# Recognition of Staphostatin B by an antibody Fv

Staphostatin B is a cysteine protease inhibitor from Staphylococcus aureus. The site studied here combined a patch of strands with neighbouring loops.

Target sequence: MYQLQFINLVYDTTKLTHLEQTNINLFIGNWSNHQLQKSICIRHGDDTSHNQYHILFIDTAHQRIKFSSIDNEEIIYILDYDDTQHILMQTSSKQGIGTSRPIVYERLV

Starting Fv: VH: EVQLVQSGAEVKKPGESLKISCKGSGYTFTSYWIGWVRQMPGKGLEWMGIINPSDSDTRYSPSFQGQVTISADKSITTAYLQWSSLKASDTAMYYCARGLPIGGPILGHWGQGTLVTVSS VL: DIVMTQTPLSSPVTLGQPASISCRSSQSHPDEDVVYEAYWLQQRPGQPPRLLIYENKYRISGVPDRFSGSGAGTDFTLKISRVEAEDVGVYYCMQPYNYVLTFGGGTKVEIK

Folding the sequences together gives this model.
Amino acid sequence: MYQLQFINLVYDTTKLTHLEQTNINLFIGNWSNHQLQKSICIRHGDDTSHNQYHILFIDTAHQRIKFSSIDNEEIIYILDYDDTQHILMQTSSKQGIGTSRPIVYERLV
Amino acid sequence: EVQLVQSGAEVKKPGESLKISCKGSGYTFTSYWIGWVRQMPGKGLEWMGIINPSDSDTRYSPSFQGQVTISADKSITTAYLQWSSLKASDTAMYYCARGLPIGGPILGHWGQGTLVTVSS
Amino acid sequence: DIVMTQTPLSSPVTLGQPASISCRSSQSHPDEDVVYEAYWLQQRPGQPPRLLIYENKYRISGVPDRFSGSGAGTDFTLKISRVEAEDVGVYYCMQPYNYVLTFGGGTKVEIK
Repeated sequence: MYQLQFINLVYDTTKLTHLEQTNINLFIGNWSNHQLQKSICIRHGDDTSHNQYHILFIDTAHQRIKFSSIDNEEIIYILDYDDTQHILMQTSSKQGIGTSRPIVYERLV
Repeated sequence: EVQLVQSGAEVKKPGESLKISCKGSGYTFTSYWIGWVRQMPGKGLEWMGIINPSDSDTRYSPSFQGQVTISADKSITTAYLQWSSLKASDTAMYYCARGLPIGGPILGHWGQGTLVTVSS
Repeated sequence: DIVMTQTPLSSPVTLGQPASISCRSSQSHPDEDVVYEAYWLQQRPGQPPRLLIYENKYRISGVPDRFSGSGAGTDFTLKISRVEAEDVGVYYCMQPYNYVLTFGGGTKVEIK
């Protein structure tokens, strides 16, 4: 059985450049890792969304974002864009050192 | 533009108190940790501690715990480093730095430094 | 607490030639499921430190692409593919843990 994680990204569009918004859009969609039976569903959200995640960091040069859940800000989620079919996800903590192995997710149609 | 502007150089005698400042501008001050780094003459970098200006959560290196006080005044977007009684061994360059937006102590923007000279 | 051991102490380099700086974290029981990361700072003579690379390999905006970084386990490397006069200075590796930053001892890059 697949573990499904819903990620509704919440951010203030008036504070982001067009390039930053484009960078976030790379990750929008449904993604899965079949070997680990994990799926993630990434969408644009707002303050009325369930499963809200606040964007902390956008690195447009490396097509990379970091965000945290409003329910547990100590876990930092990291997404790297590989290509239209693949993204990588890792986690770390606010306290510091060490990042999980990347999990490769494939885009679902 | 993110800027951290530190107070000017200080010449002090042992036993005197001192408070140096680091004023942040060009960003939301309360959203980022501010840290302090010491560099003794001709030596490398030493971590002193860090503060979250939003709630004053302050964390010190074990080597500096009890030796200095780190504080912030968010109403004027300024962080401080403070000694109650200076020693000659406190002679050093002191840098403030701001964390990257990802939280924690990873220092991406640096102030110009404040030279503190303590001599009798 | 973490100790960052940095080598060499001094790296005299001919202009246009590569330089390589190594750093090792003292993590005594590395977790195979964790990617350990280093951060690289440059301090030019008379200037404050400047962050060059975060999380092993990501260059900060404005850092030339002749700078590259890598990590394997607790071993980390900063490379300058072709050293220029403006690259003279001291380079520090750094690793955060539990809100404490640990710096390497520094490597002085100079033109010979």

All structures were models, and every effect on binding was computed from them rather than measured. Numbering is sequential along each chain. Binder residues are marked VH or VL, and unmarked residues belong to the target.

At the start, CDR-L1 and CDR-L3 followed the target loop from K94 to R101. CDR-H3 rested on the strand residues F57 and K66, VL Y54 hydrogen-bonded to D59 and R64, and VL E55 formed salt bridges with R64 and K66. Each mutant was made from the best design so far, called the reference, and compared with it.

## VH P101->V + VL V35->Y + VL Q95->W

After these replacements, predicted affinity was lower. VL Y35 kept the backbone bond to T99 and reached Q90, but lost the packing on R101. VL W95 gave up contact with I97, and VH V101 lay against K94 instead of F57. No single replacement could be blamed, and none was kept.

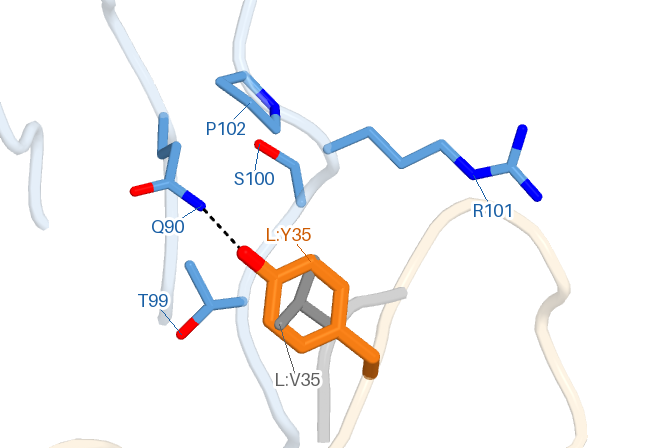
VL V35->Y is shown near Q90, T99 and R101, with the old side chain gray, the new one orange and target residues blue. Each close-up shows one of several predicted models, with close polar atoms joined by dashes; the text follows the consensus of the predictions, so the two can differ.

## VL Y58->D + VL Y97->I + VL Y99->H

This mutant's predicted engagement faded sharply. The tyrosines had covered H62 and R64, I97, and K94 and Q95, respectively. Losing so much aromatic surface may have been responsible, but the mutant could not be placed reliably enough to read its contacts.

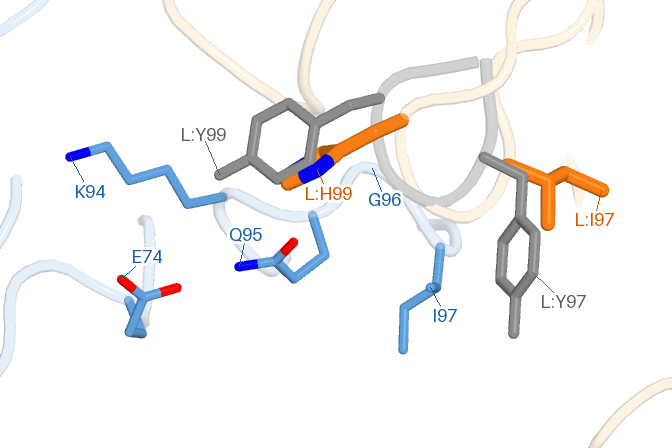
VL Y97->I + VL Y99->H are shown near K94, Q95 and I97.

## VL Y97->D

Aspartate replaced this CDR-L3 tyrosine, and predicted binding was probably impaired. Both residues touched I97, but a charged carboxylate is presumably a poorer partner than an aromatic ring for a hydrocarbon side chain.

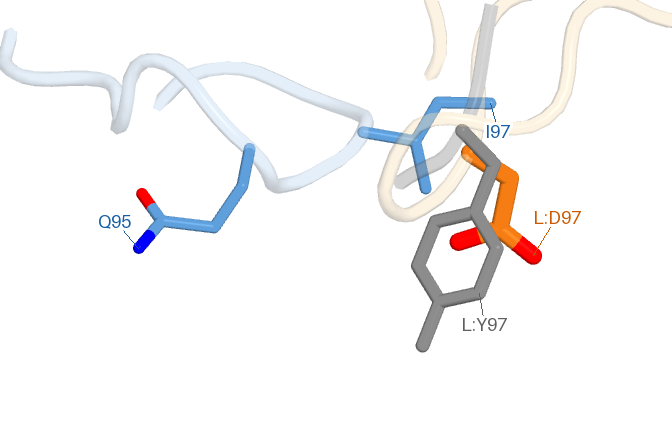
VL Y97->D is shown beside Q95 and I97.

## VL V34->N + VL V35->S + VL R59->T

After these replacements, computed affinity was far lower. The valines' packing on G98 and R101 disappeared, although VL S35 retained the backbone bond to T99. VL residue 59 only grazed the target in either form. The loss of nonpolar contact in CDR-L1 was a plausible cause, though it was not isolated.

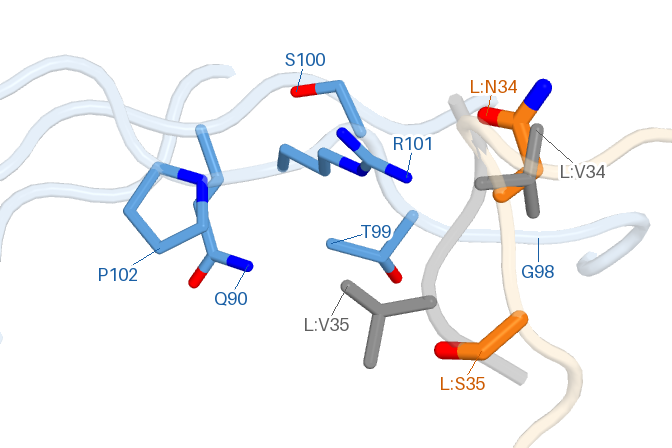
VL V34->N + VL V35->S are shown along G98 to P102.

## VL N98->V

The VL N98->V mutant's modelled engagement remained about steady. Asparagine and valine both bonded to Q95 backbone to backbone, an interaction that apparently asked little of the side chain.

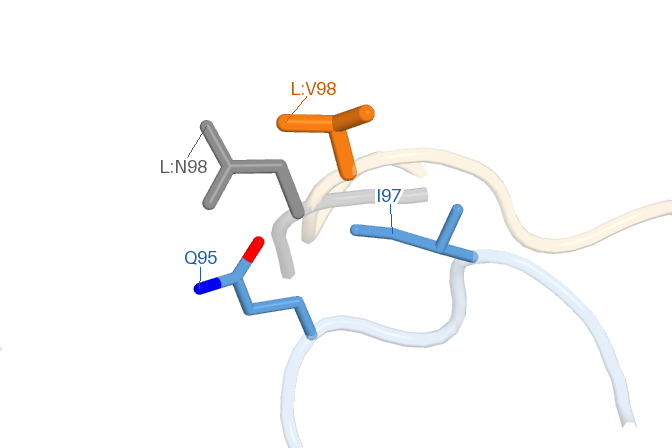
VL N98->V is shown with Q95 and I97.

## VL Y99->S

Serine replaced this tyrosine, with essentially no net effect on predicted binding. Packing on K94 and Q95 and a backbone bond gave way to a different hydrogen bond with Q95. New contacts from VH W33 to K94 and VH R59 to Q95 may have compensated.

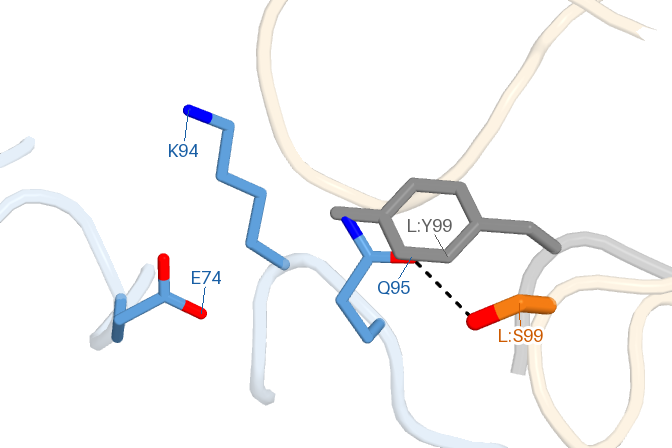
VL Y99->S is shown near E74, K94 and Q95.

## VL D33->Y

After VL D33->Y, expected affinity was about the same. The backbone bond to R101 survived a large change in size and charge, suggesting that the main chain did the work. The starting design remained the reference.

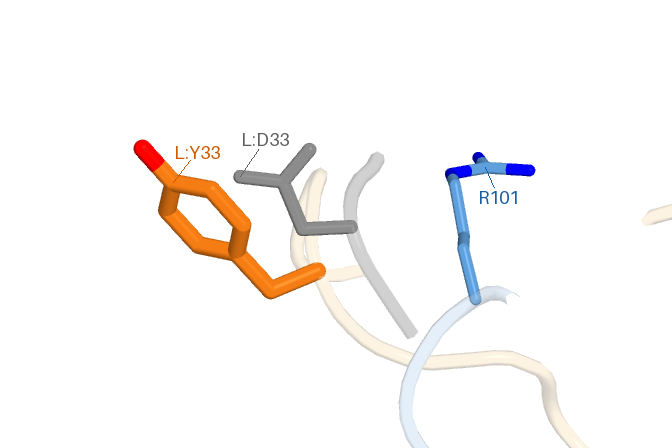
VL D33->Y is shown beside R101.

## VL V35->I

This mutant's predicted engagement intensified, and it became the reference. Like valine, isoleucine bonded to the T99 backbone and leaned on R101. Its extra carbon may have fitted the arginine's aliphatic stem more closely. CDR-H3 also shifted, with VH P105 taking over at F57, but similar shifts had accompanied mutants that gained nothing.

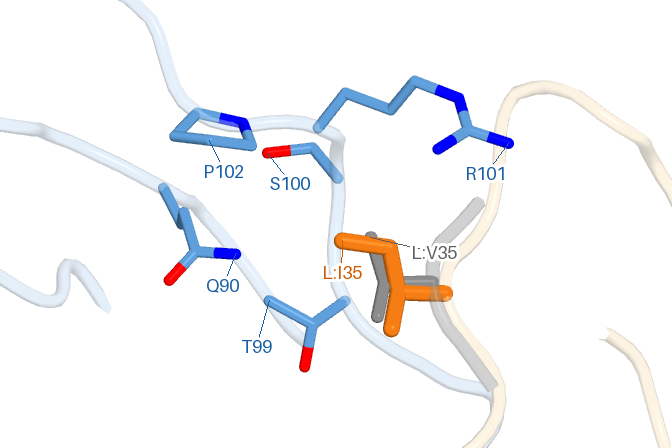
VL V35->I is shown near T99, R101 and P102.

## VL Y97->F

Phenylalanine replaced the tyrosine, leaving computed binding about unchanged. The ring still lay against I97, so the hydroxyl seemed dispensable. Together with the probable cost of aspartate, this suggested a mainly hydrophobic contact. The reference kept tyrosine.

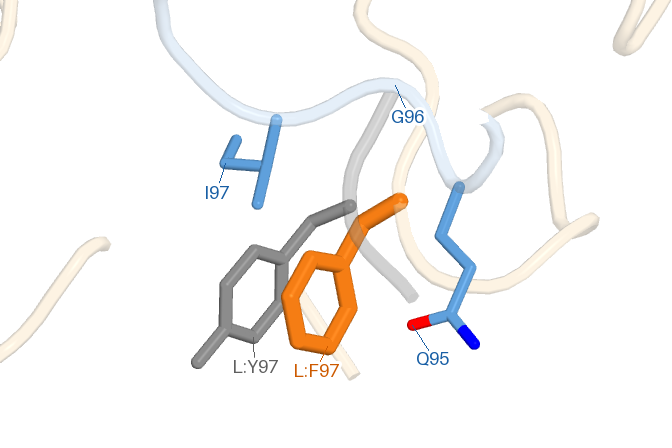
VL Y97->F is shown with Q95, G96 and I97.

## VL E37->L

After VL E37->L, predicted affinity was higher, and the replacement was carried forward. This CDR-L1 glutamate had hydrogen-bonded to T99. Leucine instead packed against G98 and made a backbone bond with I97, while VL Y36 and VL Q95 gained packing on I97. Removing a charge that is costly to bury may have let the loops settle together.

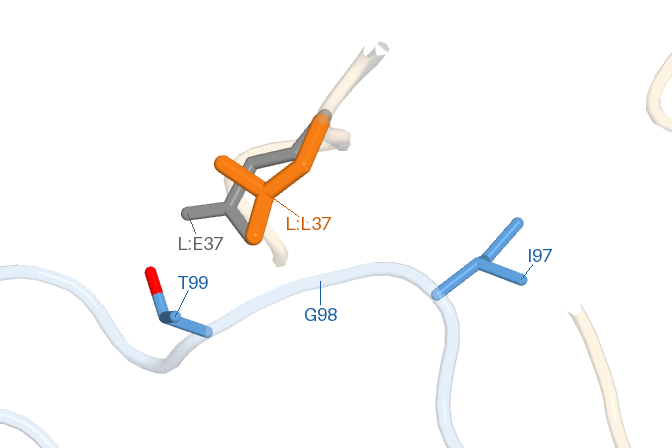
VL E37->L is shown beside I97, G98 and T99.

## VH I102->R

This mutant's modelled engagement faded slightly. Arginine kept the CDR-H3 contact with L56 and formed a salt bridge with E73, but lost isoleucine's packing on K66. The ion pair apparently did not repay that loss, perhaps because it also brought positive charge near the lysine.

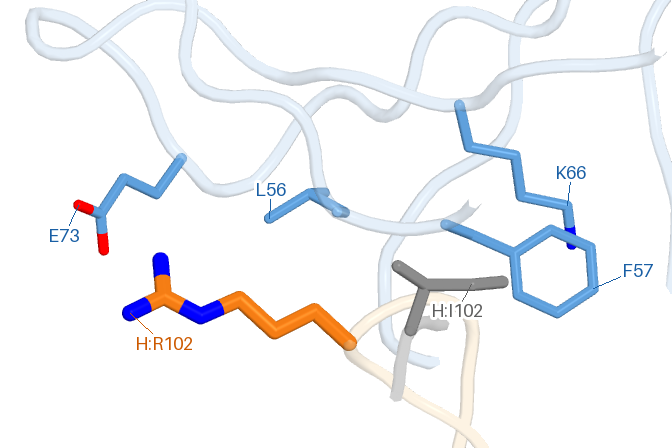
VH I102->R is shown among L56, K66 and E73.

## VH P101->F + VH G103->N + VL P96->L

These replacements brought a predicted enhancement of binding, and all entered the reference. Where proline had merely brushed L56, VH F101 packed against F57 and K66. VL L96 turned a marginal contact into packing on Q95, while VH N103 stayed peripheral. VH I102 also gained a backbone bond to L56. Better coverage of the strands was plausible as a cause, but no replacement could be credited alone.

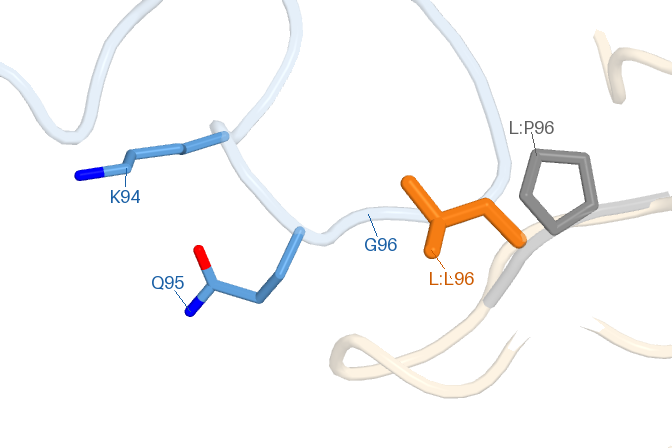
VL P96->L is shown near K94, Q95 and G96.

## VL I35->Y

After VL I35->Y, computed affinity was lower. Tyrosine preserved the contacts with T99 and R101, and added a hydrogen bond to R101 and packing on P102. The contacts therefore did not explain the decline, although a compact, beta-branched residue may have suited the backbone pairing better.

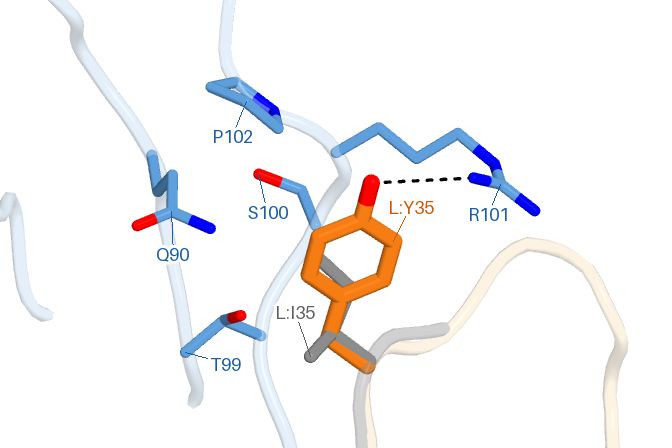
VL I35->Y is shown with T99, R101 and P102.

## VL L37->A

This mutant's predicted engagement held roughly steady. Alanine lost leucine's packing on G98 and T99 but kept the backbone bond to I97. The earlier gain thus seemed to owe more to removing glutamate and forming that bond than to leucine's bulk. The reference kept leucine.

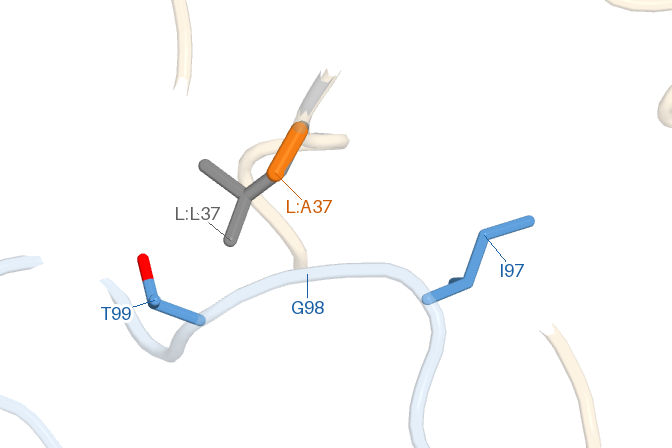
VL L37->A is shown beside I97, G98 and T99.

## VH F101->E

Glutamate replaced the phenylalanine, with no appreciable effect on modelled binding. It still lay against F57 and K66 and added a salt bridge to K66, which may have offset the loss of the ring. The replacement was not adopted.

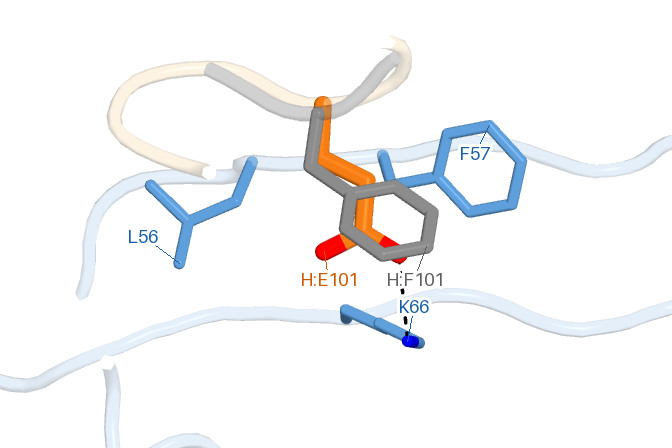
VH F101->E is shown near L56, F57 and K66.

## VL L96->N

After VL L96->N, expected affinity was about the same, and the reference stood. Asparagine only skimmed K94 to I97, so leucine's packing on Q95 appeared inessential, although new bonds from VL D33 to R101 and VL Y58 to R64 may have masked a loss.

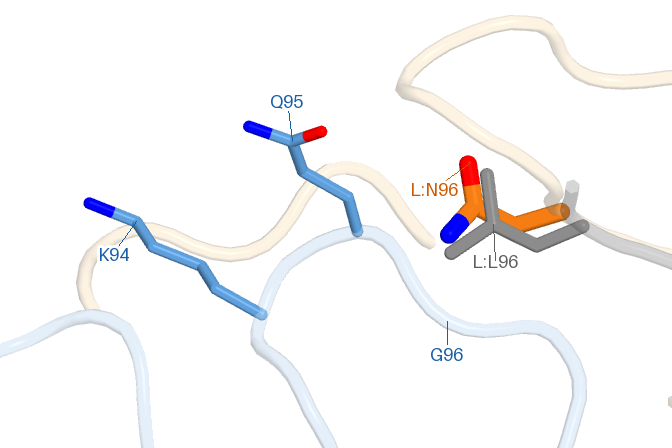
VL L96->N is shown with K94, Q95 and G96.

## The resulting design

The best design carried VH P101->F + VH G103->N + VL V35->I + VL E37->L + VL P96->L. It was predicted to bind far better than the start, and its interface was modelled with confidence.

Final Fv: VH: EVQLVQSGAEVKKPGESLKISCKGSGYTFTSYWIGWVRQMPGKGLEWMGIINPSDSDTRYSPSFQGQVTISADKSITTAYLQWSSLKASDTAMYYCARGLFINGPILGHWGQGTLVTVSS VL: DIVMTQTPLSSPVTLGQPASISCRSSQSHPDEDVIYLAYWLQQRPGQPPRLLIYENKYRISGVPDRFSGSGAGTDFTLKISRVEAEDVGVYYCMQLYNYVLTFGGGTKVEIK

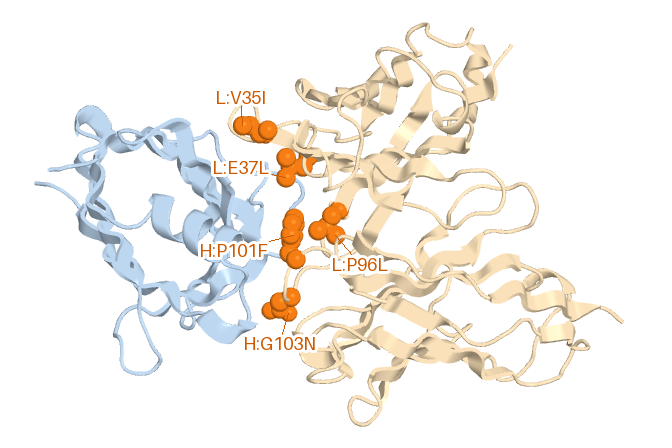
The whole complex is shown with the target pale blue, the binder pale orange and side chains that differ from the start as orange spheres.

## What this target wants from a binder

The predictions favored backbone pairing along the target loop, joining VL residue 35 to T99, VL residue 37 to I97 and VL residue 98 to Q95. VL position 35 did best with isoleucine, and VL position 37 with a nonpolar residue, either leucine or alanine. An aromatic ring at VL position 97 suited I97, whereas VL positions 33, 96, 98 and 99 each tolerated a quite different side chain.

On the strands, the favored design covered F57 and K66 from VH position 101, where phenylalanine and glutamate served comparably, and held L56 with VH I102. VL Y54, VL E55 and VL Y58 surrounded R64 with aromatic and acidic groups, though none was tested alone.

The predictions argued against tyrosine at VL position 35, glutamate at VL position 37, probably aspartate at VL position 97 and, mildly, arginine at VH position 102. The largest predicted losses came in mutants that removed several contacting tyrosines or valines together. An added hydrogen bond or salt bridge did not by itself signal stronger predicted binding.